# Substitutions in a helical minibinder against a DUF488 domain-containing protein

The starting design is a 74-residue minibinder that rests three helices against its target, a DUF488 domain-containing protein. All structures and outcomes described here are computed rather than measured, with effects on binding inferred from models of each complex.

Target sequence: MEVYTYQIAQWRLVKKLVPDALVIDTTVKSGIKQLAPTWDMVIAIKEGRITEEKYTRLYHRILDYSRRVYPEFWAALLRQPKVAIGCYCSRGKFCHRLLLAEYLGRLTSVKHIAEISK

Starting design: QKPLSEKEEKVLQEIARRMAETARFGARKNPENPEEELQLLLDFVEDQYEFYKNNPNLFRAFFGSDLEELLERF

In silico complex, binder last:
């Protein structure tokens, strides 16, 4: 599986450079809920109430739960040869799109992790 | 490319509007041009909608329903 990350604002660049990638929105309110963090943890990290390490552990637990509850979704996702994972955070910032890319690398062979940016 | 129905246009506009609100919260920053941001997100939503119209089994796997059921929620 080839995994890319992108900012939603750069979605056209993803279509240009990796036209055969499955383009995924992982944002909390509009994205694929099986991959989204909770609203509460997004607020907690932005307010400095939890560390990045704690956020990572919580997010991986959410993904572990998601795999138990949504096995057909995860089977469909893991069969995709190329995936682009999107959220709103700026390039280089701590973001769940990077944590999801790392998590997928633990489940299957991940060949190329790159942020699609100008 | 078949033109979107009036219902489809309304639903996709509402989805894009909700994305714009979430983007402003996530970025902690208002956009320099809110109208350009909304149009960018609407174009994204329309591209995604067209993709899933052509890939309905994937939509069902990811969203747990048919695309028509999405339209009925709005």
């Amino acid at each position: 599986m080839e995994v890319y990350t992108y900012q939603i604002a750069q979605w056209r660049l993803v279509k240009k450079l990796v036209p055969d990638a499955l383009v995924i929105d992982t944002t909390v309110k509009s994205g694929i809920k099986q991959l989204a963090p909770t609203w509460d943890m997004v607020i907690a990290i932005k307010e400095g109430r939890i560390t990045e390490e704690k956020y990572t552990r919580l997010y991986h637990r959410i993904l572990d739960y998601s795999r138990r509850v949504y096995p057909e979704f995860w089977a469909a996702l893991l069969r995709q040869p190329k995936v682009a994972i999107g959220c709103y955070c700026s390039r280089g910032k701590f973001c769940h799109r990077l944590l999801l890319a790392e998590y997928l690398g633990r489940l299957t062979s991940v060949k190329h992790i790159a942020e699609i940016s100008k | 490319q078949k033109p979107l129905s009036e219902k489809e246009e309304k639903v996709l506009q509402e989805i894009a509007r909700r994305m714009a609100e979430t983007a402003r919260f996530g970025a902690r920053k208002n956009p320099e041009n809110p109208e350009e941001e909304l149009q960018l997100l609407l174009d994204f939503v329309e591209d995604q909608y067209e993709f899933y119209k052509n890939n309905p089994n994937l939509f069902r796997a990811f969203f747990g329903s048919d695309l028509e059921e999405l339209l009925e929620r709005f």

The binder's first helix lies against the target loops bearing Ser30 and Tyr88. Its second helix sets Leu40 and Phe44 around target Trp11, while Asp43 and Asp47 form salt bridges with target Arg12 and Lys15, respectively. From the third helix, Phe62 reaches a nonpolar patch near target Phe73. Each mutant is compared with the baseline, the best design up to that point.

## Phe44 to Gly

Changing binder Phe44 to Gly gives a poorer predicted binder. The ring lies against target Ile8, Trp11, Val23 and Asp25, whereas glycine only grazes Trp11, and some first-helix contacts also disappear. Removing the side chain probably leaves a gap at the interface.

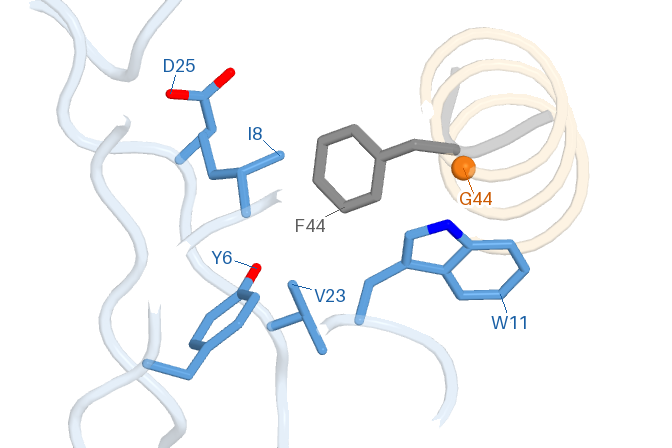
Binder Phe44 to Gly near target Ile8, Trp11, Val23 and Asp25, with the old residue in gray, the new in orange and the target's residues in blue. Only one of the repeated predictions is pictured each time, with dashes for its possible hydrogen bonds; the text counts only contacts that most of the models share.

## Phe62 to Asp

With binder Phe62 changed to Asp, the mutant is a far poorer predicted binder. Phenylalanine nestles among target Leu22, Ile32, Phe73, Ala76 and Leu77, while the aspartate mutant cannot be placed reliably on the target. Burying a charge among these nonpolar groups is likely to be costly.

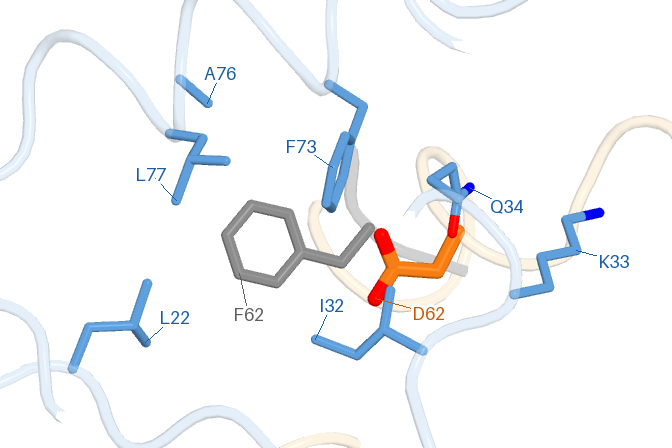
Binder Phe62 to Asp, with target Leu22, Ile32, Phe73, Ala76 and Leu77.

## Phe44 to Gln

The substitution of binder Phe44 to Gln yields a poorer predicted binder. Glutamine still meets target Trp11 and adds a hydrogen bond to Tyr6, but gives up Ile8, Val23 and Asp25. The polar bond apparently cannot replace the broad face of the ring.

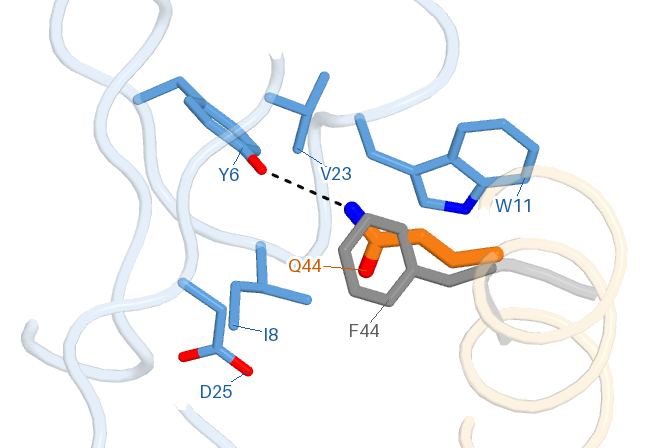
Binder Phe44 to Gln beside target Tyr6, Ile8 and Trp11.

## Phe62 to Pro

A poorer predicted binder results from changing binder Phe62 to Pro. The backbone hydrogen bond to target Gln34 survives, as does contact with Phe73, but the rest of the nonpolar patch is lost. Proline is probably too compact to cover it.

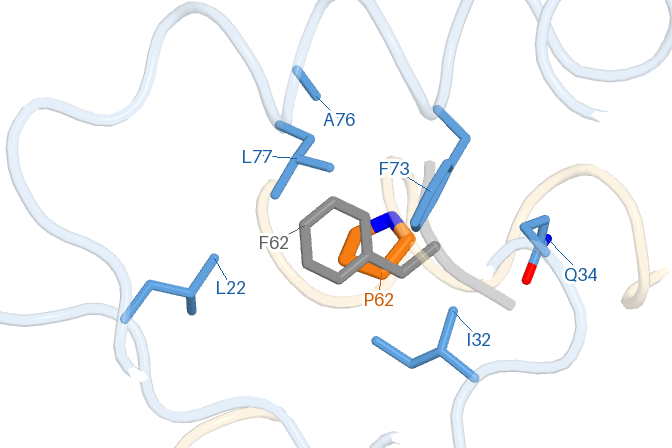
Binder Phe62 to Pro near target Leu22, Gln34 and Phe73.

## Gln48 to Phe

Changing Gln48 to Phe, in the binder's second helix, makes a far poorer predicted binder. Glutamine only brushes target Val23, and the mutant has no dependable modelled arrangement. So light a contact does not explain the decline, although the ring may lack room.

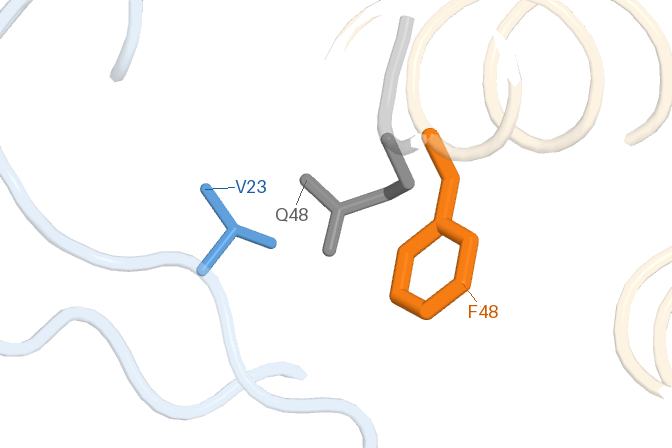
Binder Gln48 to Phe next to target Val23.

## Phe62 to Glu

The mutant carrying Phe62 to Glu is a far poorer predicted binder. The ring's fit against the target's nonpolar patch gives way to an uncertain placement of the whole binder. Glutamate is longer than aspartate yet fares similarly, suggesting that charge is the main difficulty.

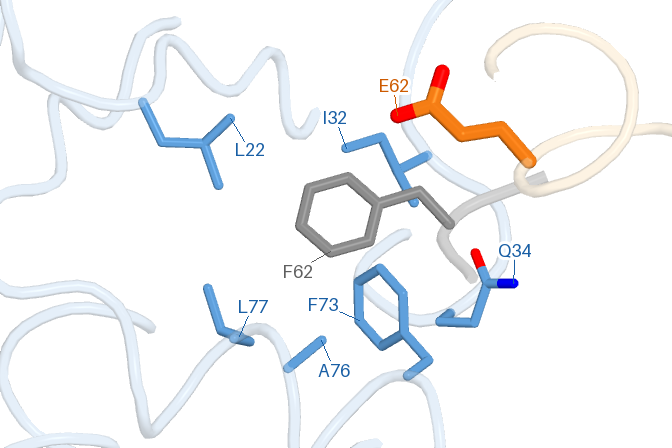
Binder Phe62 to Glu among target Leu22, Ile32, Phe73 and Leu77.

## Leu41 to Phe and Phe51 to Val

Together, Leu41 to Phe and Phe51 to Val in the binder's second helix give a better predicted binder, which replaces the starting design as the baseline. Leucine only skims target Ile8 and Tyr88, whereas phenylalanine lies against both and against Ala9. At position 51, valine largely withdraws from target Leu22.

The first helix also changes partners: binder Met19 trades target Ser30 and Tyr88 for Asp25, and binder Thr22 gains a hydrogen bond to target Ser30. Fuller packing at position 41 may help, but neither substitution can be credited separately.

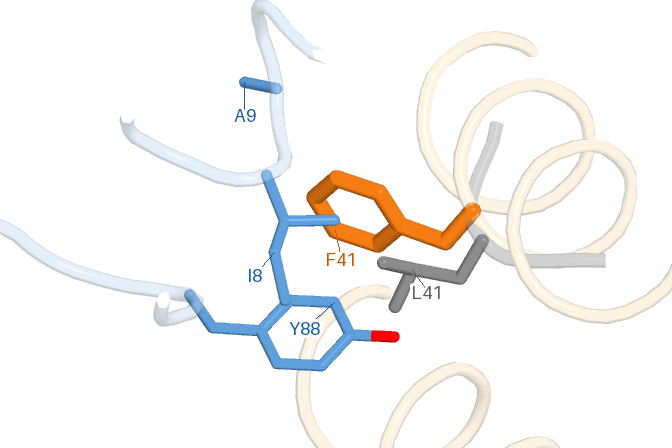
Binder Leu41 to Phe with target Ile8, Ala9 and Tyr88.

## Met19 to Lys and Tyr52 to Phe

Pairing Met19 to Lys in the binder's first helix with Tyr52 to Phe in its second produces a far poorer predicted binder. In the baseline, methionine rests on target Asp25, and tyrosine lightly touches target Ile24 and Ile32. The mutant finds no convincing position. A buried lysine charge or the missing tyrosine hydroxyl could be responsible.

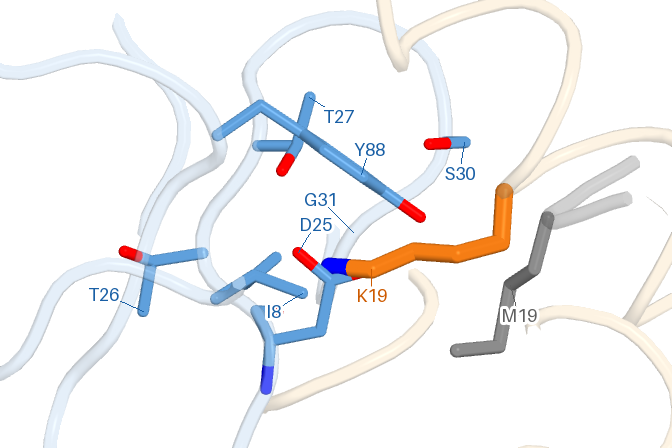
Binder Met19 to Lys, with the mutant overlaid on the earlier design's pose, near target Asp25, Ser30 and Tyr88.

## Ala23 to Gly and Leu40 to Phe

The binder substitutions Ala23 to Gly and Leu40 to Phe make a far poorer predicted binder. Alanine has only a glancing contact with target Tyr88, but leucine fits against target Ala9, Trp11 and Arg12. The mutant's complex is too uncertain to interpret. Glycine may loosen the first helix, or phenylalanine may crowd the leucine site.

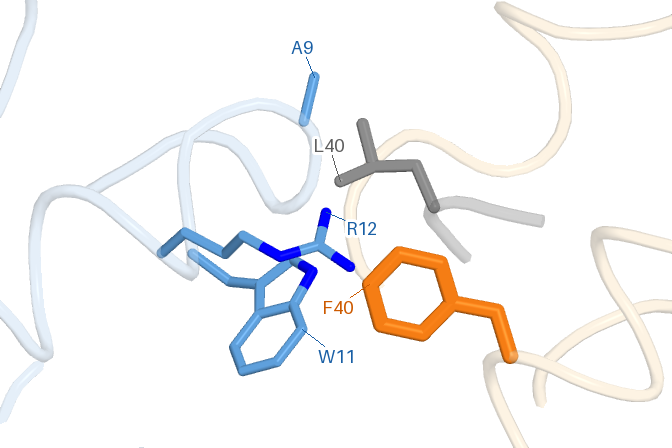
Binder Leu40 to Phe, with the mutant superimposed on the earlier design's pose, beside target Ala9, Trp11 and Arg12.

## Asp66 to Asn

Changing Asp66 to Asn, in the binder's third helix, leaves predicted binding about the same, and aspartate is retained. Its salt bridge to target Lys33 becomes a hydrogen bond in the mutant, while other contacts are both gained and lost. A neutral polar partner seems adequate for this lysine.

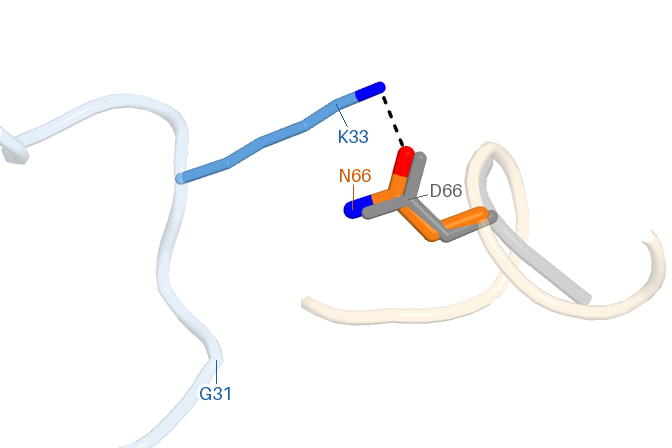
Binder Asp66 to Asn near target Gly31 and Lys33.

## Gly26 to Glu

With Gly26 changed to Glu in the binder's first helix, the mutant is a better predicted binder and becomes the baseline. Glycine makes no consistent contact, whereas glutamate reaches target Tyr88. No salt bridge appears, so the gain may reflect added packing or glutamate's greater tendency to form a helix.

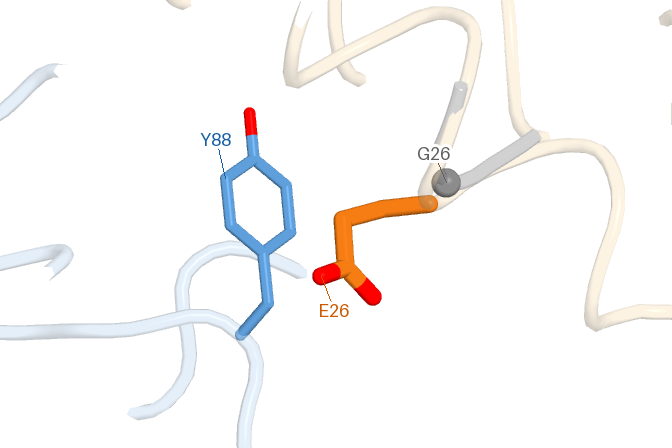
Binder Gly26 to Glu beside target Tyr88.

## Phe44 to Val

A far poorer predicted binder follows from changing binder Phe44 to Val. In this baseline the ring spans target Tyr6, Ile8, Trp11 and Asp25, of which valine keeps only Trp11. The backbone hydrogen bond between binder Leu40 and target Trp11 also disappears. Short, branched valine probably cannot fill the site, though size alone does not explain why glycine cost less on an earlier baseline.

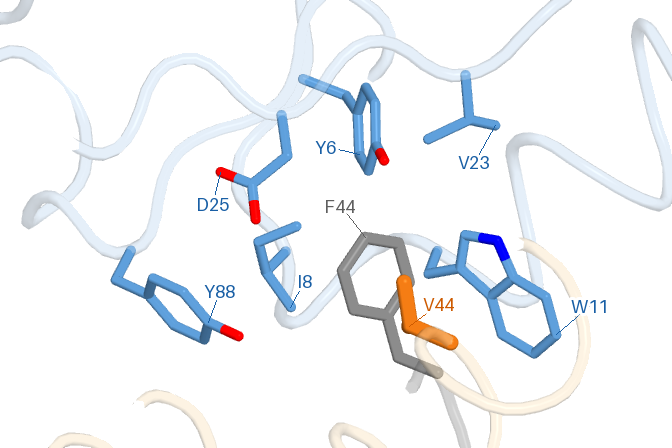
Binder Phe44 to Val among target Tyr6, Ile8, Trp11 and Asp25.

## Leu40 to Ile

Changing binder Leu40 to Ile gives a comparable predicted binder, and leucine stays. Isoleucine keeps the contact with target Ala9 and the backbone hydrogen bond to Trp11, but loses packing against Trp11 and Arg12. Binder Asp43 now leans on target Arg12, which may compensate.

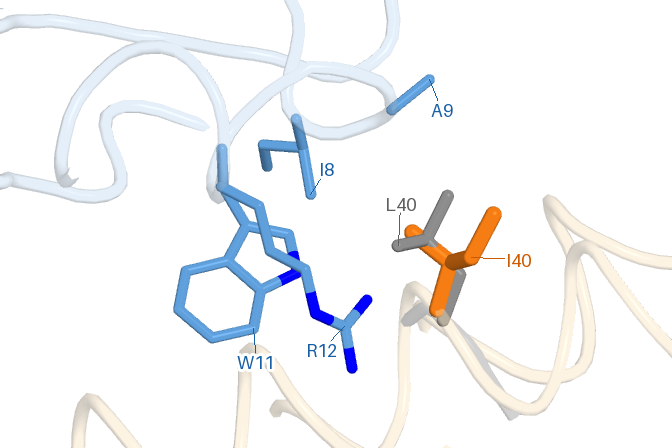
Binder Leu40 to Ile with target Ala9, Trp11 and Arg12.

## Phe44 to Lys

The mutant with binder Phe44 changed to Lys is a poorer predicted binder. Lysine lies along target Ile8 and Trp11 and forms a salt bridge with Asp25, but loses Tyr6. Binder Leu40 again loses its backbone hydrogen bond. Even a complementary charge appears to be worth less here than the aromatic ring.

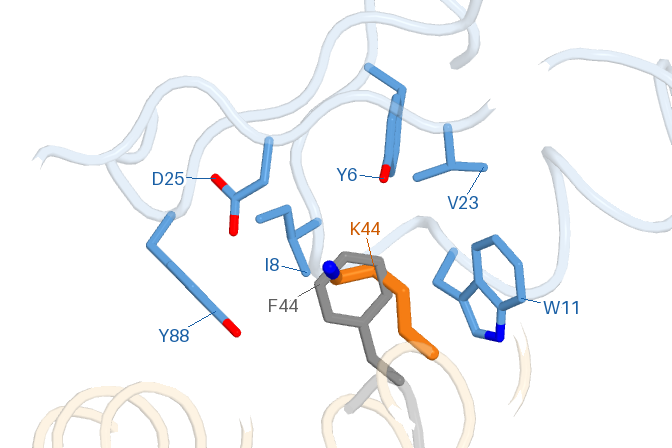
Binder Phe44 to Lys near target Tyr6, Ile8, Trp11 and Asp25.

## Phe41 to Leu and Ala61 to Ile

Combining the binder substitutions Phe41 to Leu and Ala61 to Ile makes little difference to predicted binding, and neither is carried forward. Leucine now contacts target Ile8, Ala9 and Tyr88, as phenylalanine does. In the third helix, isoleucine settles against target Glu72, Phe73 and Ala76, which alanine scarcely reaches. Both substitutions may be neutral, or their effects may cancel.

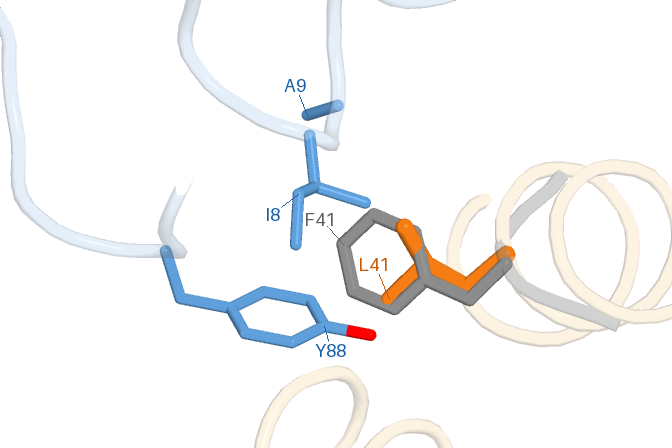
Binder Phe41 to Leu beside target Ile8, Ala9 and Tyr88.

## Ser65 to Pro

Changing Ser65 to Pro, in the binder's third helix, gives a better predicted binder, and the substitution is kept. Serine contacts only target Tyr70, whereas proline also meets Lys33 and Gln34. Nearby, binder Phe62 gains contact with target Ile24. The proline ring may both add packing surface and hold the backbone in a favorable shape.

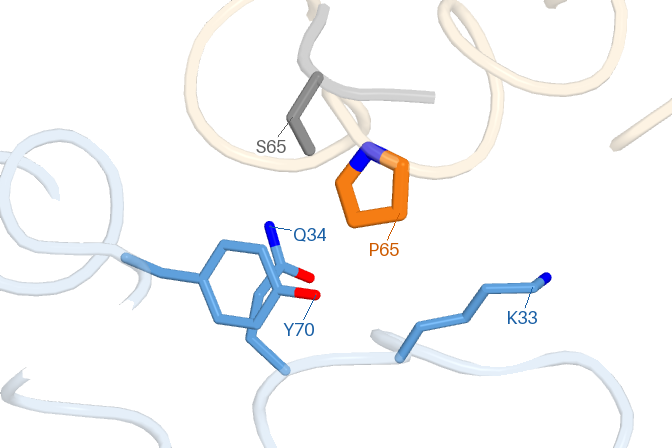
Binder Ser65 to Pro, with the old binder overlaid on the new pose, near target Lys33, Gln34 and Tyr70.

## Gly26 to Glu, Leu41 to Phe, Phe51 to Val and Ser65 to Pro combined

The best design of the series carries these four substitutions. It is a far better predicted binder than the starting design, and its interface is modelled with confidence.

Final design: QKPLSEKEEKVLQEIARRMAETARFEARKNPENPEEELQLFLDFVEDQYEVYKNNPNLFRAFFGPDLEELLERF

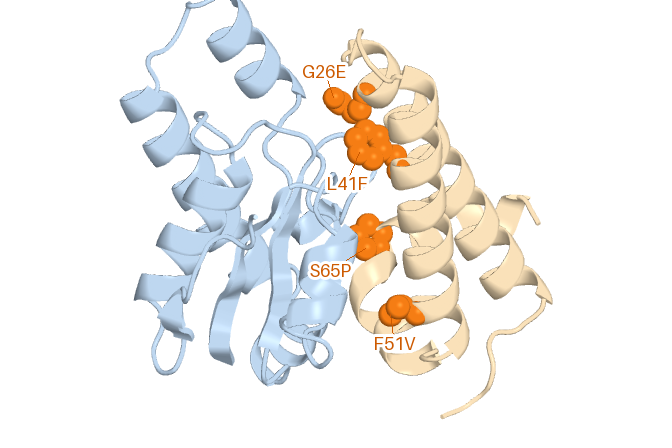
The whole final complex, with the target in pale blue, the binder in pale orange and the side chains that differ from the start as orange spheres.

The predictions favor an interface built on phenylalanines at binder positions 44 and 62, the first beside target Ile8 and Trp11 and the second in the nonpolar patch around target Leu22, Ile32 and Phe73. Around them, they favor leucine or isoleucine at binder position 40, glutamate at 26 against target Tyr88, and proline at 65 near target Tyr70. Binder Phe41 with Val51 is favored as a pair, although Leu41 serves comparably alongside Ile61. Binder aspartates at 43, 47 and 66 meet target Arg12, Lys15 and Lys33, and asparagine is an acceptable alternative at 66.

The predictions argue against smaller or polar replacements for either anchoring ring, especially valine at binder position 44 or an acid at 62, and against phenylalanine at 48. They also disfavor the binder combinations Lys19 with Phe52 and Gly23 with Phe40, without showing which member of each pair to avoid.